User: The target is a coenzyme Q-binding protein COQ10 START domain-containing protein from Actinomycetes.

Target sequence: MECRTERSDTYSVSIEAPPEFVWRVVANVEDWPRFSPFALAVKRTSETTYDVTGPQGPVVLSSLFHRELLLLDHRVILPDGTEIFIPYRVTANHRGSELIMTNVKSPGDSAEEYAEQLQWMRTELDGAKKYVEELYRA

Starting minibinder: SDLAPNAERAMLLLLDLLEDNPGDPKYQASLLKMLKAVYKYYKEHFPGSMGSERGKEIRRRMRRYRR

Co-folded model of the target and the binder:
Amino acid sequence: MECRTERSDTYSVSIEAPPEFVWRVVANVEDWPRFSPFALAVKRTSETTYDVTGPQGPVVLSSLFHRELLLLDHRVILPDGTEIFIPYRVTANHRGSELIMTNVKSPGDSAEEYAEQLQWMRTELDGAKKYVEELYRA
Amino acid sequence: SDLAPNAERAMLLLLDLLEDNPGDPKYQASLLKMLKAVYKYYKEHFPGSMGSERGKEIRRRMRRYRR
């Protein structure tokens, strides 16, 4: 079987807060409803799994976080069992931070569906930036 | 567990992003679509909250984008 690829895109936002602070805030999945329109409720179901209620239905989130490397990788598991892996992480940007997320196109998605997913990714990043900077300045 | 306040918070965030990004029509369209989806969910599940101060604020700010 060949190692086939699909299109991918990576977006980031600059956050005026230290990387460890950004990671700690975003790693708390139960607080995602405070800054993500996709997570209207979150219920932790194990050390690394969460039931997430969104406006378009439920998903399961499985965390693959790593504190020292500032990783926020996770899987989103759709009701039909489809798993979507989300590369996600924090890096330094001088004294502040860069929060970085990658979306990889599913083969069955149209170009329009993929473009919409990229805008959702941007919304997640912008929401996180607003929330983290608000918390840090307070 | 606090779905009504969380939906309100999500809609207020989306409204803020719409106001912060006026020169980006693709992002505007996506933000608006998402706002409408959360609003539909909110109306269906929490009609009693529509009269709250936050619910009234959301409806007032949404009128620019529904017309």

How does this design sit?

Expert: All structures and binding effects here are computed predictions, with no experimental measurements behind them. The binder's first helix runs from target L40 and A41, past the P37 loop, to target D126 and K130. Its second helix meets the target helix bearing E116, W120 and T123, and reaches target F38 and P55. Between those helices, binder D24 forms a salt bridge with target R122.

User: What does A37E do? That second-helix alanine only grazes target P55 and Q56.

Expert: Predicted binding is essentially unchanged, so the starting design remains the current lead. The glutamate lies against target Q56 and hydrogen bonds to it, but the cost of shedding water from its charge may cancel the gain.

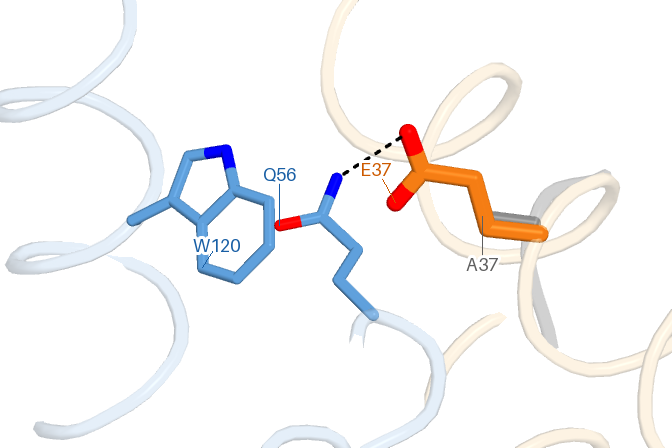
A37E beside target Q56 and W120, with the old side chain gray, the new one orange and target residues blue. Only one of the repeated predictions is pictured each time, with dashes for its possible hydrogen bonds; the discussion ignores those that don't recur across predictions.

User: And L13V, where the first-helix leucine rests against target F35, G127 and K130?

Expert: The modelled interaction gets weaker. Valine only brushes target R34, F35 and G127, and no longer reaches K130. Leucine's length probably lets it span the gap between the target's loop and helix.

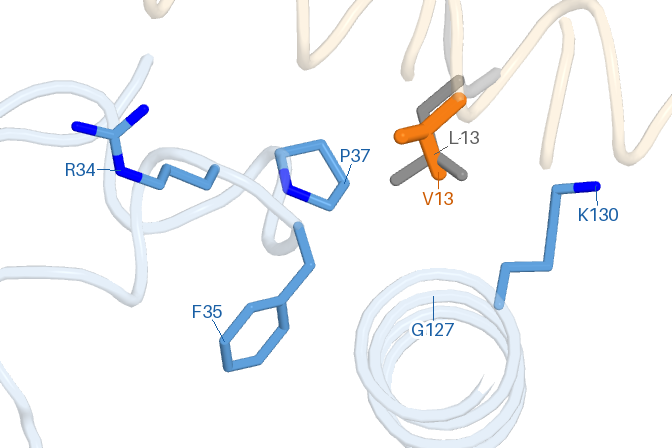
L13V with target R34, F35, P37, G127 and K130.

User: Next door, L14 touches target P37. How does L14F fare?

Expert: It is computed to be unfavorable. The ring keeps target P37 and adds F38 and T123, but binder Y27 loses its contact with T123. The extra bulk may displace a neighbor.

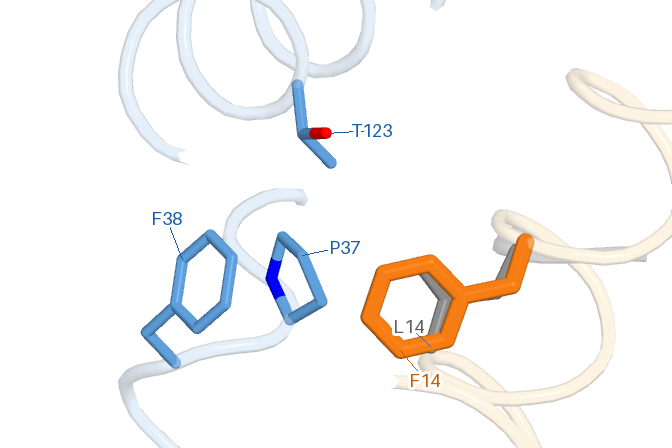
L14F with target P37, F38 and T123.

User: L3, near the binder's N-terminus, lies against target L40 and A41. What about L3K?

Expert: The prediction hardly moves, and the current lead stays. Lysine makes no lasting contact with the target, which suggests that the leucine's contacts at this edge contribute little.

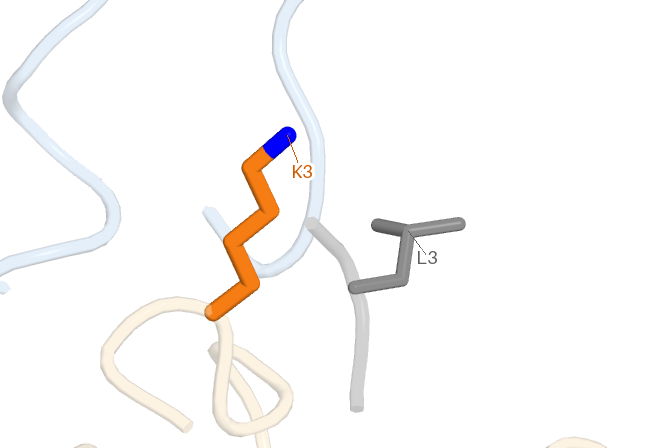
L3K, with the old binder overlaid on the new pose and no target residue near enough to draw.

User: L17R changes a first-helix leucine that sits against target D126. What happens?

Expert: Predicted binding is weaker. Arginine still touches D126 but brings its positive charge near target K130, and binder L13 loses target G127 and K130. Repulsion is a plausible contributor.

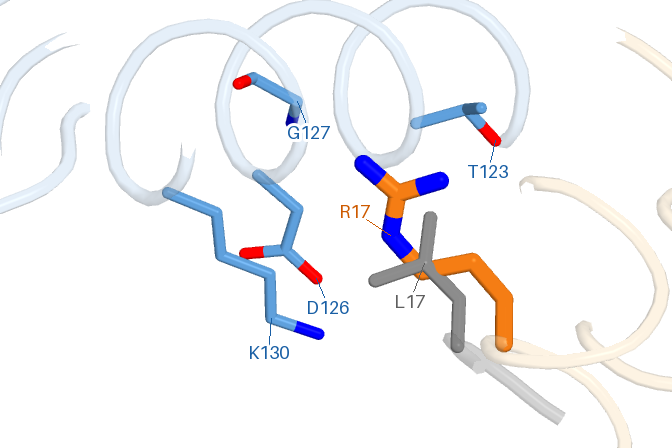
L17R with target T123, D126, G127 and K130.

User: What about A37I, at the alanine that skims target P55 and Q56?

Expert: The modelled interaction gets stronger, and this mutant becomes the current lead. Isoleucine settles against both residues. It likely fills space that alanine leaves open, without the charge that glutamate brings.

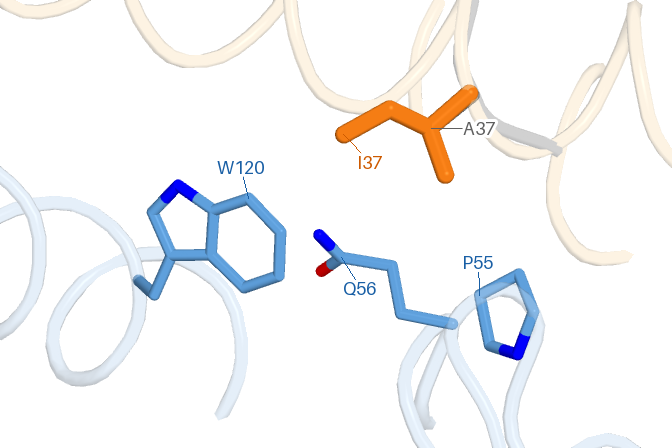
A37I with target P55, Q56 and W120.

User: Now A7V/A10Q/L14M, all in the first helix. A7 grazes target L40, while A10 and L14 touch target P37.

Expert: Predicted binding is much weaker. Q10 hydrogen bonds to the backbone of target P33 and S36, while V7 and M14 make only glancing contacts. Binder N6 loses its backbone hydrogen bond to target L40. The helix may be shifting, though no single mutation can be blamed.

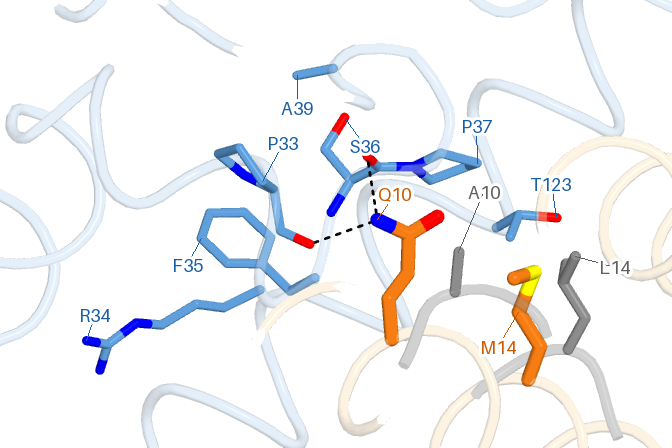
A10Q and L14M with target P33, F35, S36, P37 and T123.

User: What if only the alanine against target P37 changes, as A10Y?

Expert: That is computed to be strongly unfavorable. Tyrosine touches target F35, S36 and P37, but binder L3, L14 and M34 lose target L40, P37 and F38, respectively. The ring probably props the binder away from the loop.

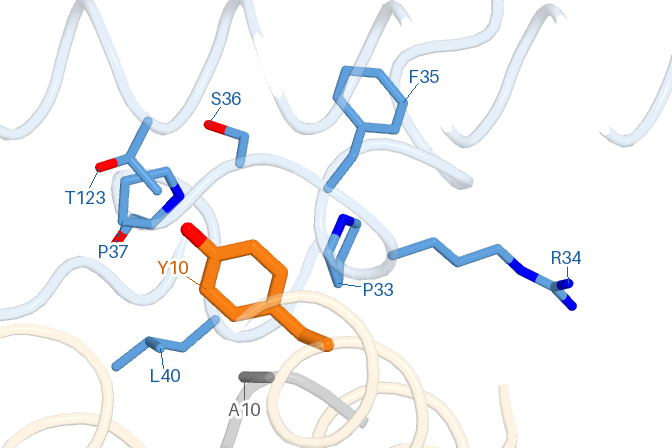
A10Y with target F35, S36, P37 and L40.

User: Binder N6 touches target P33 and L40 and hydrogen bonds to the L40 backbone. How does N6R do?

Expert: The modelled interaction gets far weaker. Arginine retains only target P33, and binder L3 also comes off target L40. Asparagine's short amide seems suited to reaching that backbone while keeping the helix close.

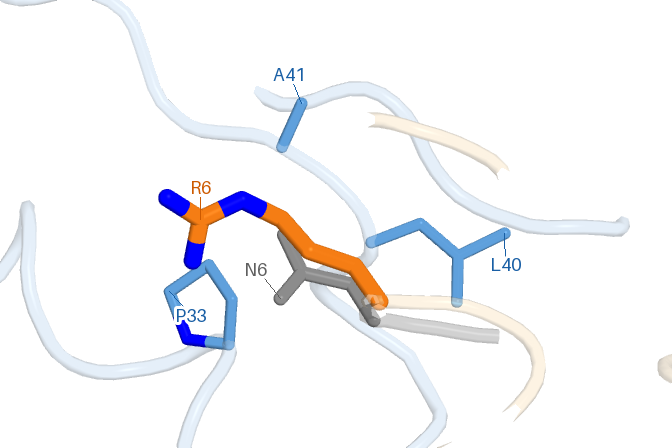
N6R with target P33, L40 and A41.

User: Consider L3Q/L14F/N21D. In the current lead, L3 touches target L40 and A41, L14 touches target P37, and loop residue N21 hydrogen bonds to target R122.

Expert: Predicted binding is substantially weaker. Q3 keeps only target A41, F14 stays on target P37, and D21 forms no stable contact despite its charge being opposite to R122's. Binder A10 also loses target P37. L14F is unfavorable alone in the earlier prediction, but the shares here cannot be separated.

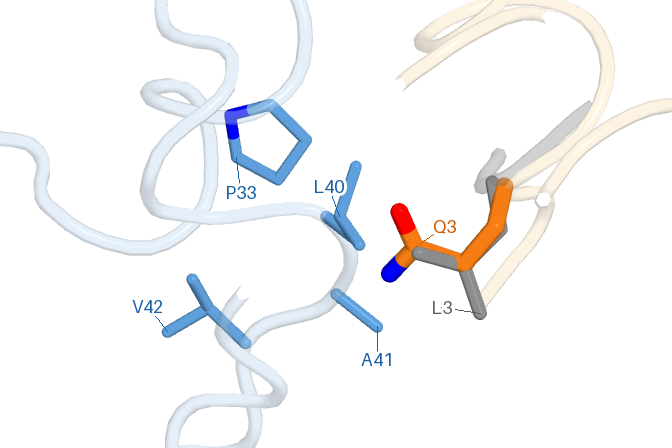
L3Q near target P33, L40, A41 and V42, with the old binder overlaid on the new pose.

User: And N6Y, replacing the asparagine that touches target P33 and bonds to the L40 backbone?

Expert: It is computed to be unfavorable. Like arginine, tyrosine keeps only target P33, and binder L3 again loses target L40. Both replacements point to the value of asparagine's fit and hydrogen bond.

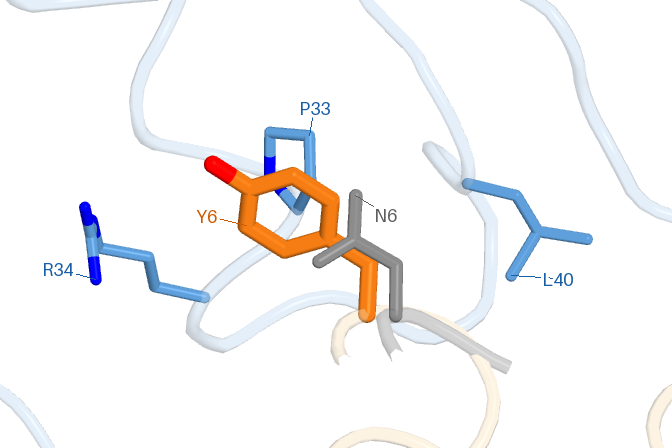
N6Y with target P33, R34 and L40.

User: In the second helix, K26 skims target Q119, S30 rests on it, and V38 touches target P55. What does K26D/S30N/V38A do?

Expert: The modelled interaction gets weaker. D26 still only skims Q119, and N30 adds a hydrogen bond to target W120. However, A38 lets go of target P55, and binder I37 loses target Q56. Reduced nonpolar contact may outweigh the new bond, though the mutations are not isolated.

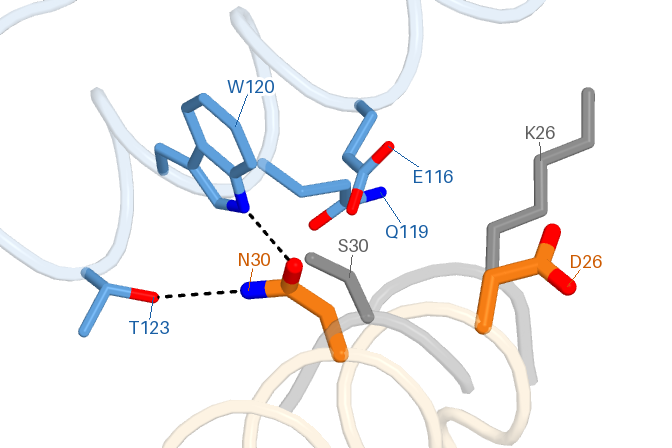
S30N and K26D with target E116, Q119, W120 and T123.

User: How about L17T, at the leucine against target D126?

Expert: Predicted binding is weaker. Threonine scarcely reaches D126, and binder L13 loses target K130, although binder D16 gains a salt bridge to it. Taken with L17R, this suggests that the position suits a sizable, uncharged side chain.

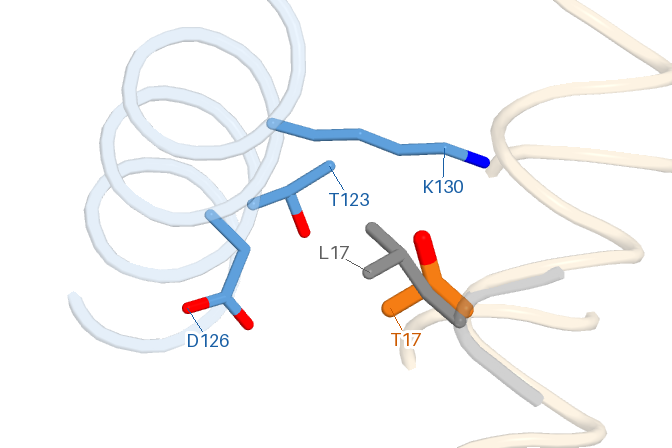
L17T with target T123, D126 and K130.

User: Next is K26V/M34Q/E53P. K26 grazes target Q119, M34 lies against target P37, F38 and W120, and E53, in the binder's fourth helix, makes no consistent contact.

Expert: The combination is computed to be favorable and becomes the current lead, with A37I retained. V26 rests on target Q119. Q34 touches target F38, W120 and T123 and hydrogen bonds to T123, while P53 stays off the interface. Binder S30 gains a hydrogen bond to target E116 as binder K33 loses its salt bridge there. The second helix may fit better, but no one mutation can take the credit.

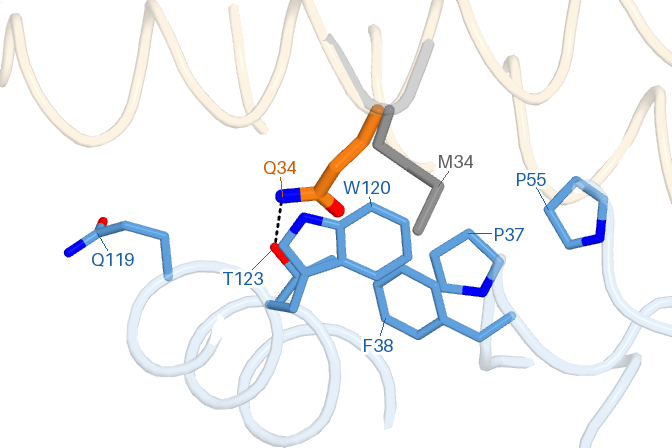
M34Q with target P37, F38, W120 and T123.

User: What about A10Q/D20E/G51K? A10 touches target P37, D20 forms a salt bridge with target K130, and G51, in the binder's third helix, has no regular contact.

Expert: The modelled interaction gets weaker. E20 preserves the salt bridge, and K51 stays clear of the target. Q10 bonds to the backbone of target P33 and S36, while binder N6 loses its bond to target L40. This echoes the earlier A10Q mutant, making crowding at position 10 a suspect.

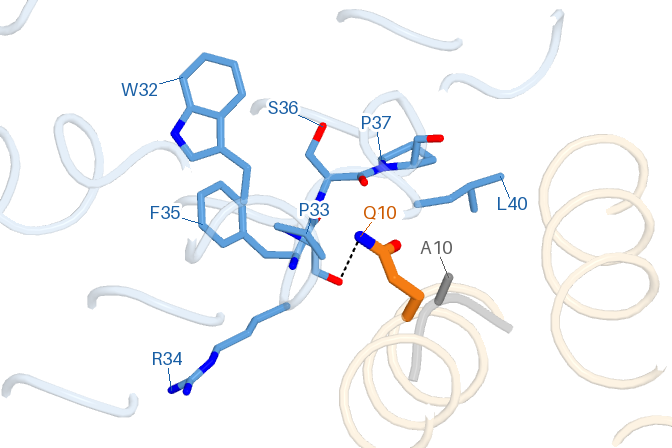
A10Q with target P33, S36, P37 and L40.

User: And L3H/L13I/Y41I? L3 now touches target L40, A41 and T53; L13 touches target G127 and K130; and second-helix Y41 touches target L40 and P55.

Expert: Predicted binding is weaker. H3 keeps only target A41, I13 trades its partners for target F35, and I41 keeps only target P55. Thinner coverage of target L40 and K130 could explain it, though the individual effects are unknown.

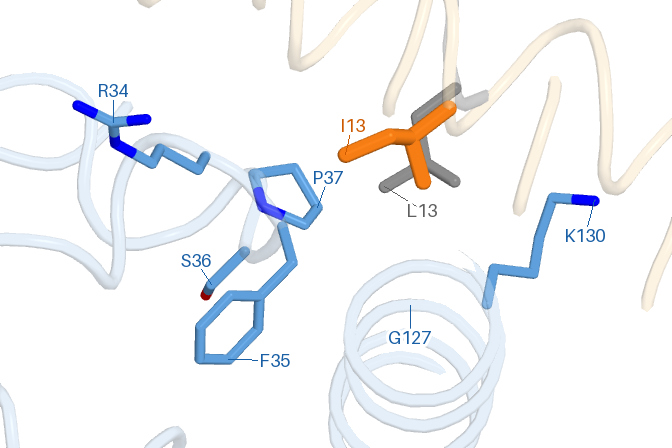
L13I with target F35, P37, G127 and K130.

User: Q34 touches target F38 and W120 and hydrogen bonds to target T123. What does Q34S do?

Expert: The modelled interaction stays about level, and the current lead keeps Q34. Serine only brushes F38 and W120, the hydrogen bond disappears, and binder I37 loses target W120. The contacts don't explain this tolerance, but it suggests that the bond is dispensable.

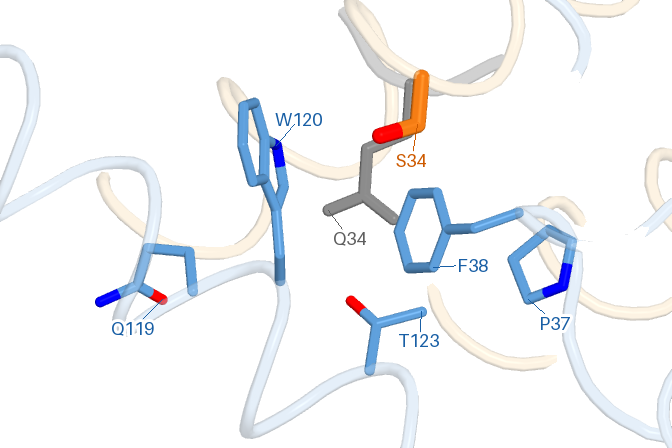
Q34S with target F38, W120 and T123.

User: What about A10E, at the alanine facing target P37?

Expert: It is computed to be unfavorable. Glutamate hydrogen bonds to the backbone of target F35 and S36, but binder N6 loses its bond to target L40, and binder L3 loses target L40 and T53. As with tyrosine and glutamine, a larger side chain seems to gain local contacts while unseating the helix.

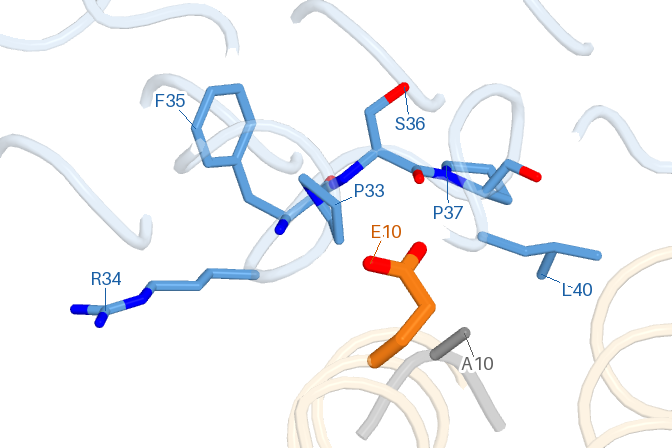
A10E with target F35, S36, P37 and L40.

User: Which design is best overall?

Expert: The one carrying K26V/M34Q/A37I/E53P. Its predicted binding is stronger than the starting design's, and its interface is modelled with confidence.

Final sequence: SDLAPNAERAMLLLLDLLEDNPGDPVYQASLLKQLKIVYKYYKEHFPGSMGSPRGKEIRRRMRRYRR

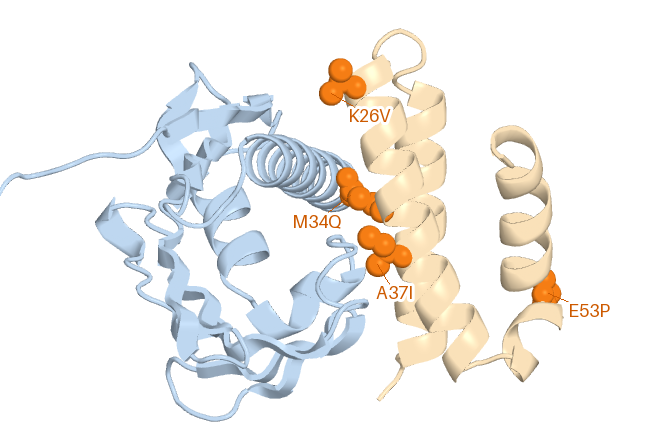
The final complex, with the target pale blue, the binder pale orange and side chains that differ from the start as orange spheres.

User: So what does this target want from a binder?

Expert: The predictions favor a closely seated first helix: asparagine at binder position 6 to bond with the target L40 backbone, a small alanine at 10 against target P37, and leucines at 13, 14 and 17 against target P37, D126, G127 and K130. On the second helix, they favor nonpolar isoleucine at 37 against target P55 and Q56. Valine at 26 and glutamine at 34 are favored only as part of a group with proline at 53.

The best design also retains binder V38 and Y41 around target P55, Y27's hydrogen bond to target D126, and salt bridges from D20 and D24 to target K130 and R122, though none is tested alone. Binder position 3 tolerates lysine, and 34 tolerates serine.

The predictions argue against bulk at binder positions 6, 10 and 14, shorter side chains at 13 and 17, and positive charge at 17 beside target K130. They give little reason to add a hydrogen bond if it disturbs the neighboring contacts.